Researcher: The target is the DUSAM domain-containing protein from Corallococcus sicarius.

Target sequence: MAEDVDWEEVRRLAARVEAGEALTLTSDVRELLLRAARQVAIPDADALVAVNDVATATTLLREARARIREGSIRLSRTRLRADDLARNGDVAGARKLLEDLLAVEEIPLYRELAEIELEGLD

Starting minibinder sequence: RRRRRRRRRRRRIRRFAKLIFLLIDFIPDILDDGDDGLDPEEVAKFIANIIKLILKFIKRFIKEVEEEKRR

Computed backbone of the complex, before any changes:
């Protein structure tokens, strides 16, 4: 089974919590949080501990949501700068920006999107 | 051999569809962050760039679906 990206569910759950709803720690929610944590490069050991208690599971949810949000902005900024360079004829500079992102990006989905962008420069 | 190629194509189709929906979810994140250090022009550029990527994946999705069909 390919890795499922459940980030819409993570966003919706986080929004309910930010609106004041207490997190209900069902087995489905625990599994969602463990998947999300892996997908945003939170260590499994930390996530496994966090999902045993509502307070720490809520912190885990917020951390996963923050990493998703911060990563989307990071990728978008890199893509804008790379697009500007490529439009001005500096394809090598555009490639380097995307390669520099890949050198530090740990989140697999954002790595995949950056790799797809690099393929488009060829 | 053809059955294996069709399975890989269907995985790519499903992957592209998931990526499209995920990118649509980035738009609220960009709008919410725009007030914290991005001027309206920068926010508009981020949104336009995400839409461009969505359109790129939509084009790839349509191309893969058409190739999946027999002619």
């Amino acid at each position: 089974m390919a890795e499922d990206v459940d980030w819409e569910e993570v966003r919706r759950l986080a929004a309910r919590v930010e609106a004041g709803e207490a997190l209900t720690l069902t087995s489905d929610v625990r599994e969602l949080l463990l998947r999300a944590a892996r997908q945003v490069a939170i260590p499994d050991a930390d996530a496994l501990v966090a999902v045993n208690d509502v307070a720490t599971a809520t912190t885990l949810l917020r951390e996963a949501r923050a990493r998703i949000r911060e990563g989307s902005i990071r990728l978008s900024r890199t893509r804008l700068r790379a697009d500007d360079l490529a439009r001005n004829g500096d394809v090598a500079g555009a490639r380097k920006l995307l390669e520099d992102l890949l050198a530090v990006e740990e989140i697999p989905l954002y790595r995949e999107l950056a790799e797809i962008e690099l393929e488009g420069l060829d | 051999r053809r059955r294996r190629r069709r399975r890989r194509r269907r995985r790519r189709i499903r992957r592209f569809a998931k990526l499209i929906f995920l990118l649509i979810d980035f738009i609220p994140d960009i709008l919410d962050d725009g007030d914290d250090g991005l001027d309206p022009e920068e926010v508009a550029k981020f949104i336009a760039n995400i839409i461009k990527l969505i359109l790129k994946f939509i084009k790839r999705f349509i191309k893969e679906v058409e190739e999946e069909k027999r002619r």

Modeller: All structures and binding changes here are computed, not measured.

Researcher: How would you classify a binder mutant with p.Leu23Met, p.Leu38Ile, p.Lys45Gly and p.Lys52Gln?

Modeller: Affinity-reducing in the prediction, so the parent sequence stays. Originally, the binder's Lys45 rests on target Leu80 and Lys52 pairs with target Asp83, while both leucines make only glancing contact. The mutant has no reliable pose. Losing that charge pair or putting flexible glycine in helix 2 could hurt, but the edits aren't separated.

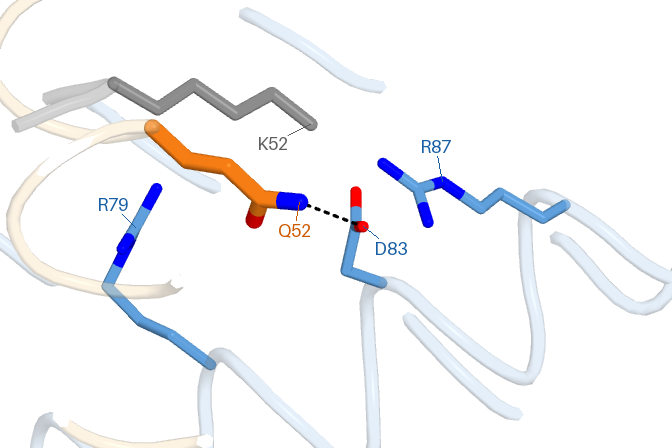
The p.Lys52Gln site with target Arg79, Asp83 and Arg87, showing the old side chain in gray, the new in orange and target residues in blue. These views use one predicted model apiece and draw its polar contacts as dashes; the text follows the consensus of the predictions, so the two can differ.

Researcher: What's the verdict on p.Phe46Asp?

Modeller: Unfavorable: weaker predicted binding, and it's dropped. Phe46, in binder helix 2, lies against target Ser76, Arg77 and Leu80. With aspartate, the binder can't be placed confidently. A small charged group probably can't replace the ring's broad nonpolar surface, even beside an arginine.

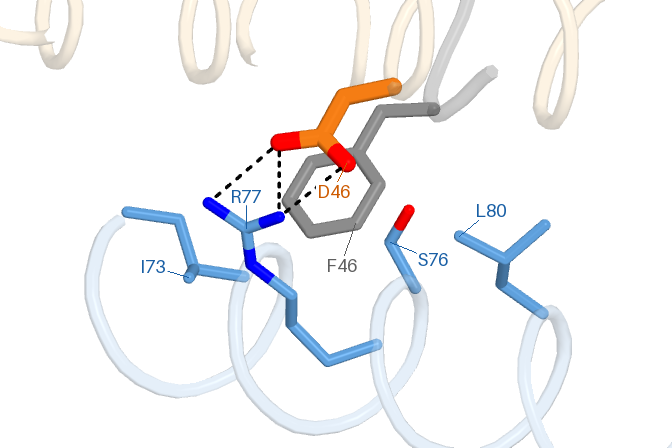
The p.Phe46Asp site with target Ile73, Ser76, Arg77 and Leu80.

Researcher: How's binding affected by p.Phe26Ile?

Modeller: Very positively in the model, making this the parent sequence. In binder helix 1, Phe26 touches target Ser72 and Tyr110; isoleucine keeps only Ser72. The binder shifts, its Arg15 and Lys18 forming salt bridges with target Glu119 and Glu112, while its Asp33 leaves target Arg69. A smaller side chain may let the helix seat better.

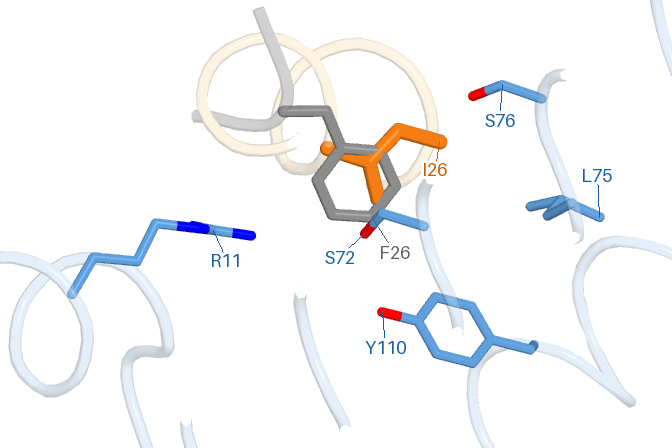
The p.Phe26Ile site with target Arg11, Ser72, Leu75, Ser76 and Tyr110.

Researcher: How would you classify p.Asp33Val?

Modeller: Strongly affinity-reducing by prediction, so it's discarded. Binder Asp33 now has no stable partner, and valine reaches target Ile73. However, the pose moves and the salt bridges to target Glu119 and Glu112 disappear. Valine's branching near the backbone may suit this helical position poorly.

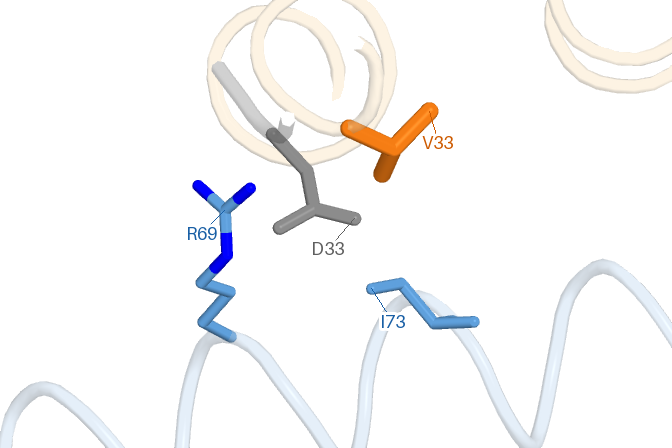
The p.Asp33Val site with target Arg69 and Ile73.

Researcher: And the verdict on p.Phe46Leu?

Modeller: Unfavorable: binding is expected to weaken, so phenylalanine stays. The ring currently meets target Ser76 and Arg79, whereas leucine meets Ser76, Arg77 and Leu80. The binder shifts and again loses its links to target Glu119 and Glu112. Being nonpolar seems insufficient here; the ring's shape may help set the pose.

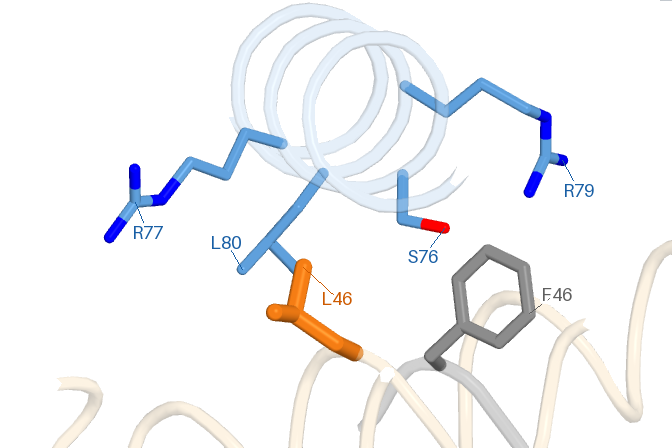
The p.Phe46Leu site with target Ser76, Arg77, Arg79 and Leu80.

Researcher: What does p.Ile26Leu do to binding?

Modeller: It improves the prediction and joins the parent sequence. Both side chains contact target Ser72. Elsewhere, binder Glu42 pairs with target Arg77 and binder Pro28 meets target Arg11, which loses its salt bridge to binder Asp25. Leucine is the same size as isoleucine but generally favors helices more, which may explain the gain.

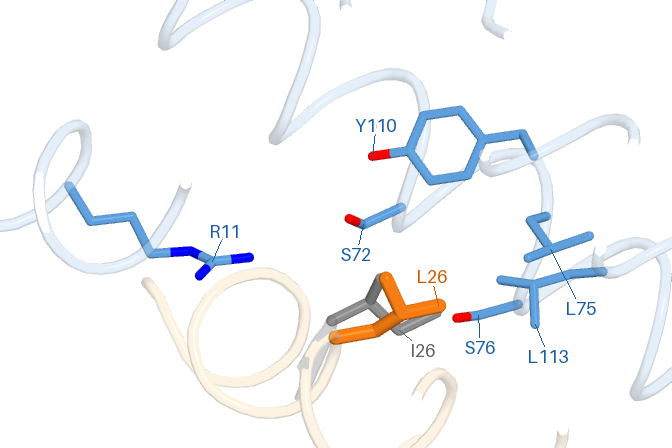
The p.Ile26Leu site with target Arg11, Ser72, Leu75, Ser76, Tyr110 and Leu113.

Researcher: Which class does p.Asp29Glu fall into?

Modeller: Strongly affinity-reducing in the model, and it's set aside. Binder Asp29 bridges target Arg11 and Arg65, lies against Arg69 and hydrogen-bonds to Ser72. Glutamate keeps those salt bridges but trades the rest for target Ile68, and binder Asp32 loses target Arg69. With these neighbors, the extra length appears to upset the polar network.

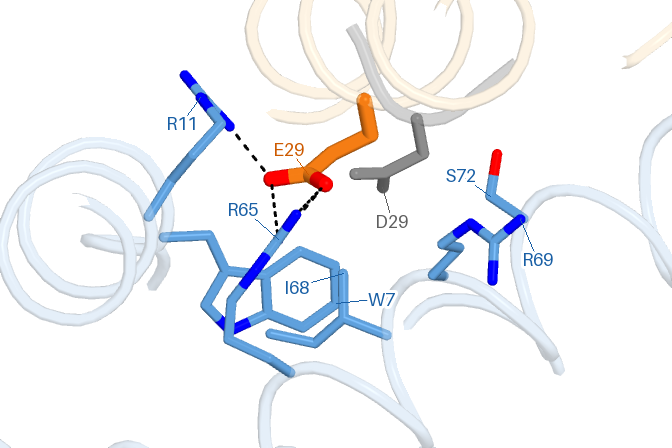
The p.Asp29Glu site with target Trp7, Arg11, Arg65, Ile68, Arg69 and Ser72.

Researcher: What's the verdict on p.Arg15Ile, p.Leu19Tyr, p.Asp25Gln and p.Ile30Ser together?

Modeller: Unfavorable: much weaker predicted binding, so none is kept. Binder position 15 loses its salt bridge to target Glu119 and mostly withdraws from Ile116. Binder Tyr19 adds a hydrogen bond to target Glu117, Ser30 bonds to target Ser72 and Ser76, and Gln25 retains a backbone bond to target Arg11. The new hydrogen bonds apparently don't compensate, though no single edit can be blamed.

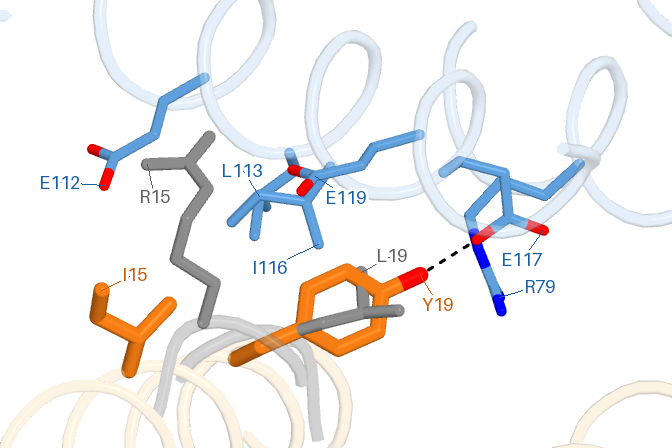
The p.Leu19Tyr and p.Arg15Ile sites with target Arg79, Glu112, Leu113, Ile116, Glu117 and Glu119.

Researcher: How's binding affected by p.Gly34Glu?

Modeller: Very negatively, as predicted, so glycine stays. Binder Gly34, near the end of helix 1, just grazes target Arg69. Glutamate offers a complementary charge, yet no dependable pose emerges. Glycine may permit a backbone turn that other residues resist; the contacts don't settle it.

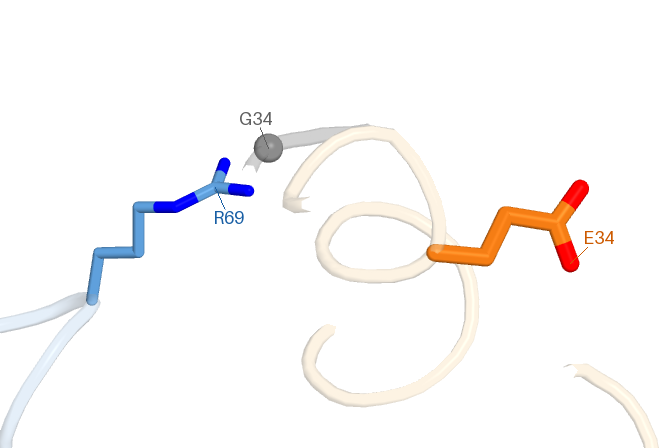
The p.Gly34Glu mutant overlaid on the earlier pose, with target Arg69.

Researcher: How would you classify p.Leu38Tyr?

Modeller: Strongly affinity-reducing in the prediction, and it's dropped. Leu38, in the binder's loop, leans on target Arg77. Tyrosine leaves the binding pose uncertain, perhaps because its rigid ring doesn't fit where leucine does.

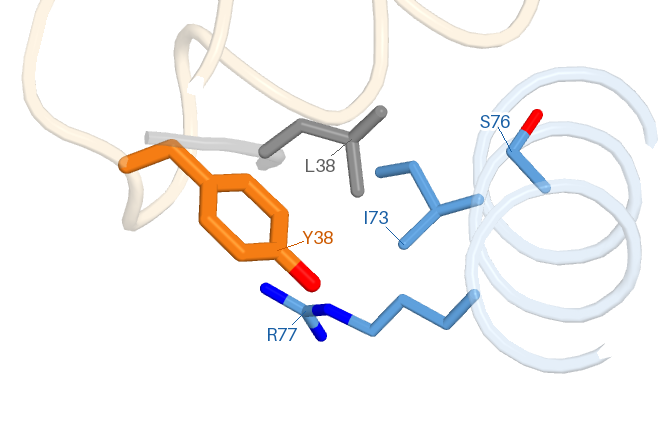
The p.Leu38Tyr mutant overlaid on the earlier pose, with target Ile73, Ser76 and Arg77.

Researcher: What's the verdict on p.Lys18Met, p.Leu19Tyr, p.Asp25Glu and p.Lys45Phe?

Modeller: Indifferent: no real predicted change, so the parent sequence stands. Binder Met18 gives up lysine's salt bridge to target Glu112. Meanwhile, binder Tyr19 hydrogen-bonds to target Arg79 and Glu117, Glu25 adds a salt bridge to target Arg11, and Phe45 settles against target Leu80 and Asp83. Gains and losses may cancel. Tyr19 is evidently tolerable in this combination.

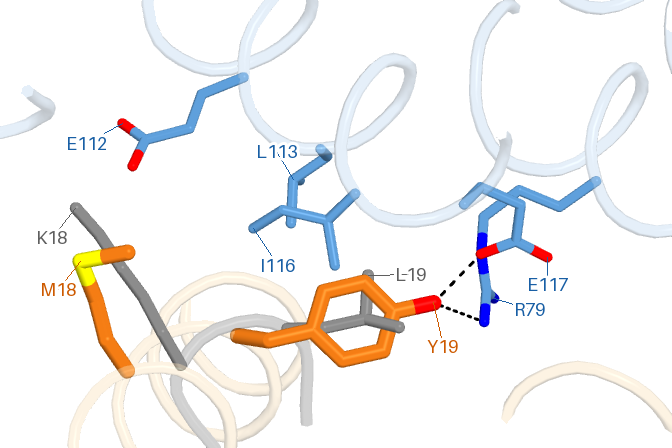
The p.Leu19Tyr and p.Lys18Met sites with target Arg79, Glu112, Leu113, Ile116 and Glu117.

Researcher: How does p.Asp25Val affect binding?

Modeller: Positively in the model, and it's carried forward. Either residue makes the backbone hydrogen bond to target Arg11. Along the helix, binder Arg15 and Leu22 gain contact with target Glu112, and binder Leu19 with target Glu117. Valine may suit the nearby target Trp7 and Leu109, but its own contacts don't explain the improvement.

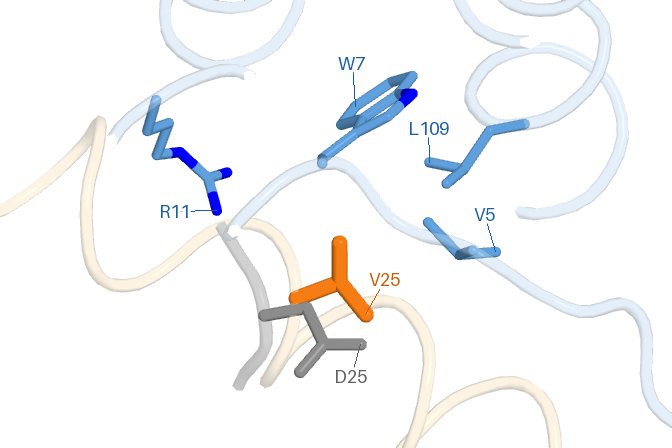
The p.Asp25Val site with target Val5, Trp7, Arg11 and Leu109.

Researcher: Classify the mutant with p.Leu19Gly, p.Leu22Ile and p.Pro28Lys.

Modeller: Affinity-enhancing by prediction, so all three enter the parent sequence. Binder Gly19 surrenders most of leucine's contact with target Leu113, Ile116 and Glu117, while Ile22 keeps target Leu109, Glu112 and Leu113. Binder position 28 moves from touching target Arg11 to a salt bridge with Glu8. That pairing could help, as could removing proline from a helix, but the credit can't be divided.

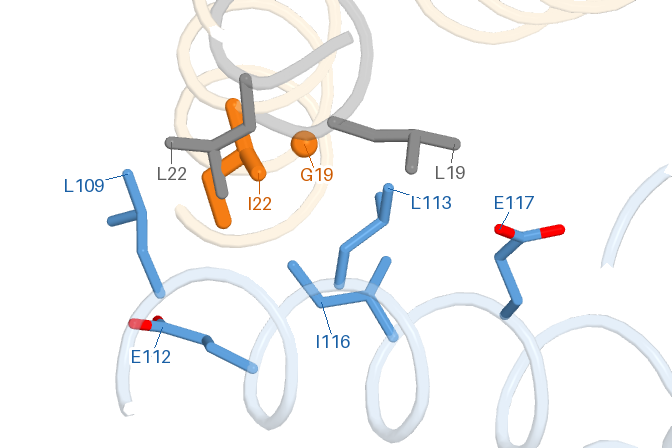
The p.Leu22Ile and p.Leu19Gly sites with target Leu109, Glu112, Leu113, Ile116 and Glu117.

Researcher: Your verdict on p.Lys18Arg?

Modeller: Indifferent: predicted binding is about the same, and lysine stays. Arginine preserves the salt bridge to target Glu112 and also touches Ile116. Either positive side chain seems to serve.

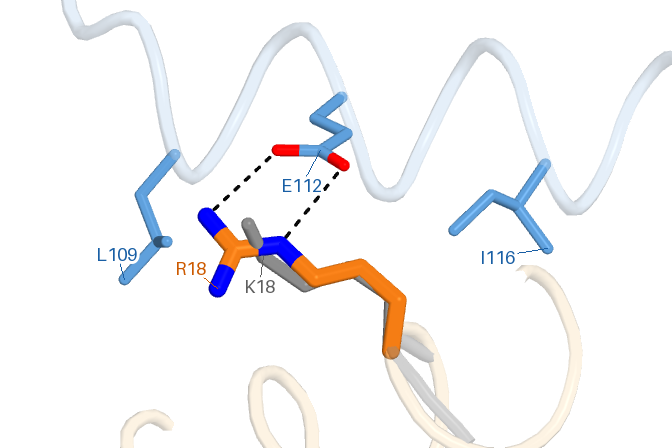
The p.Lys18Arg site with target Leu109, Glu112 and Ile116.

Researcher: How's binding affected by p.Glu42Arg?

Modeller: Very negatively in the prediction, so it's discarded. Glu42, in binder helix 2, forms a salt bridge with target Arg77, and the mutant has no trustworthy pose. Reversing the charge probably turns attraction into repulsion.

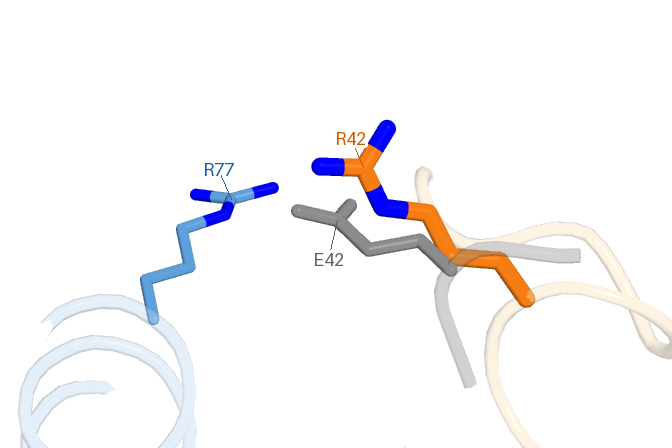
The p.Glu42Arg mutant overlaid on the earlier pose, with target Arg77.

Researcher: How would you classify p.Arg15Leu, p.Asp29Glu, p.Asp33Leu and p.Leu53Lys together?

Modeller: Affinity-enhancing in the model, and this becomes the parent sequence. Binder Leu15 keeps target Ile116 but loses Glu119, and Lys53 only brushes target Arg79 and Glu117. Binder Glu29 leaves target Arg69 and Ser72 for Trp7 and Ile68, still bridging Arg11 and Arg65. Binder Leu33 covers target Arg69 and Ile73, where aspartate had no lasting contact. Glu29 alone lowered predicted binding earlier, so context seems to matter: Leu33 may cover what it vacates, though nothing isolates that.

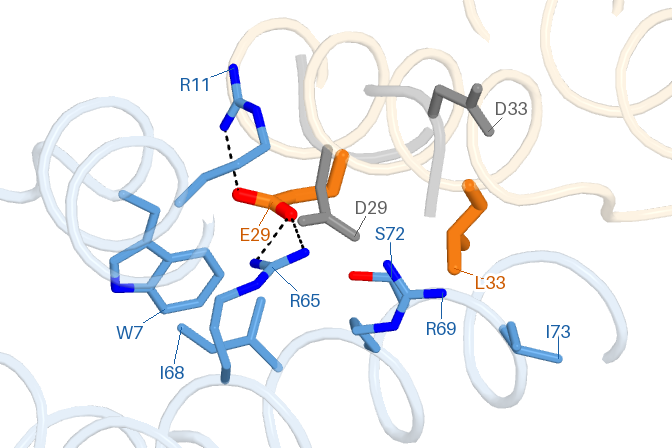
The p.Asp29Glu and p.Asp33Leu sites with target Trp7, Arg11, Arg65, Ile68, Arg69, Ser72 and Ile73.

Researcher: What's the verdict on p.Arg11Trp, p.Leu26Phe and p.Leu33Phe?

Modeller: Unfavorable: far weaker predicted binding, so none is retained. The binder's own Arg11 pairs with target Glu119, while tryptophan finds no stable partner. Binder Phe26 adds target Ser76 and Leu113 to leucine's contacts, and Phe33 swaps target Ile73 for Arg65 and Ile68. Binder Leu15 and Lys18 leave target Ile116. The rings may displace the helix, consistent with the earlier gain from removing Phe26, but any of the edits could contribute.

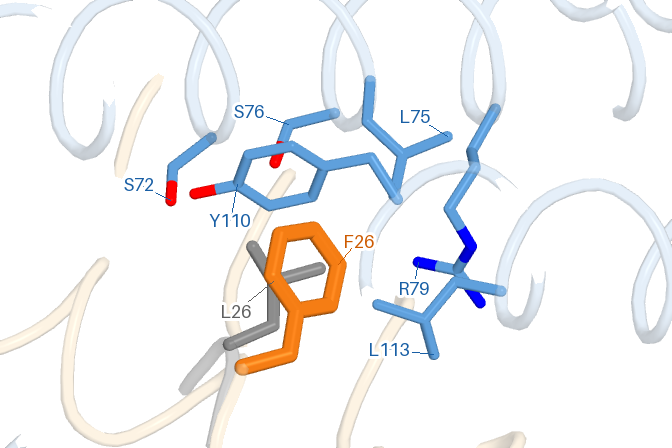
The p.Leu26Phe site with target Ser72, Leu75, Ser76, Arg79, Tyr110 and Leu113.

Researcher: How's binding affected by p.Lys18Arg, p.Asp32Ala and p.Lys69Arg?

Modeller: It isn't, really, in the prediction, so the parent sequence stays. Binder Arg18 matches lysine's contacts with target Glu112 and Ile116, and binder position 69 stays off the interface. Binder Ala32 still touches target Arg11 but loses aspartate's salt bridges to Arg65 and Arg69, suggesting those are dispensable here.

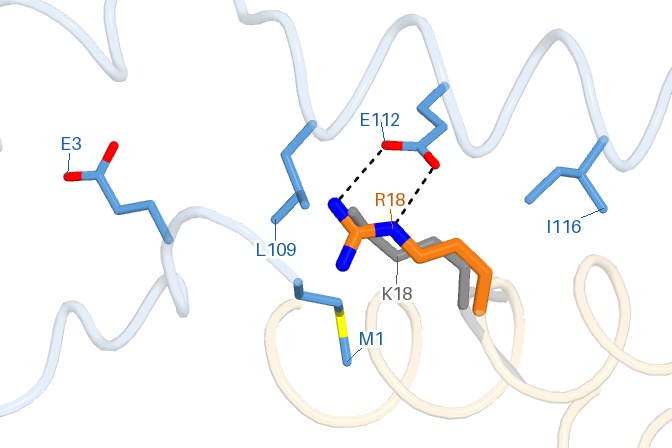
The p.Lys18Arg site with target Met1, Glu3, Leu109, Glu112 and Ile116.

Researcher: Which design comes out best overall?

Modeller: The one carrying p.Arg15Leu, p.Leu19Gly, p.Leu22Ile, p.Asp25Val, p.Phe26Leu, p.Pro28Lys, p.Asp29Glu, p.Asp33Leu and p.Leu53Lys. It's predicted to bind far better than the start, with a confidently modelled interface.

Its sequence is: RRRRRRRRRRRRIRLFAKGIFILIVLIKEILDLGDDGLDPEEVAKFIANIIKKILKFIKRFIKEVEEEKRR

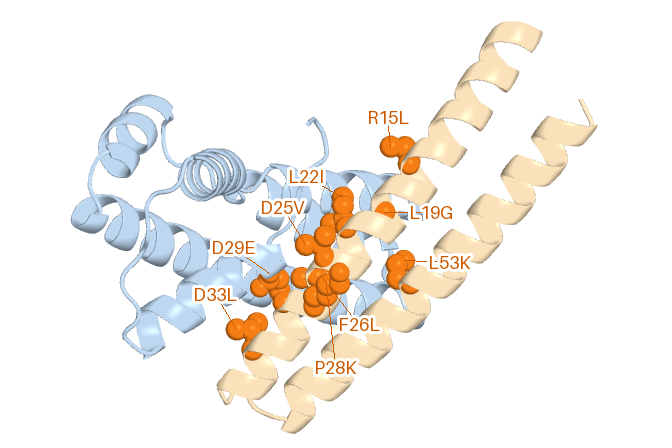
The whole final complex, with the target pale blue, the binder pale orange and side chains that differ from the start as orange spheres.

Researcher: What does this target want from a binder?

Modeller: The predictions favor medium-sized aliphatic side chains along binder helix 1. The best-supported are Leu26, against target Ser72, Leu75 and Tyr110, and Val25, against target Trp7 and Leu109. Binder Ile22 on target Leu109 and Leu113, Leu15 on target Ile116, and Leu33 on target Arg69 and Ile73 extend that face, though each arrived with other edits. In helix 2, the predictions favor aromatic Phe46 against target Ser76, Arg77 and Leu80.

They also favor complementary charges around that face: binder Glu42 for target Arg77, and an acid at binder position 29 for target Arg11 and Arg65, its best length depending on context. Positive side chains at binder positions 11, 18 and 28 meet target Glu119, Glu112 and Glu8.

At binder positions, the predictions argue against phenylalanine at 26, valine at 33, glutamate replacing Gly34, tyrosine at 38, arginine at 42, and aspartate or leucine at 46. An added contact doesn't ensure better predicted binding, especially when it moves the rest of the binder.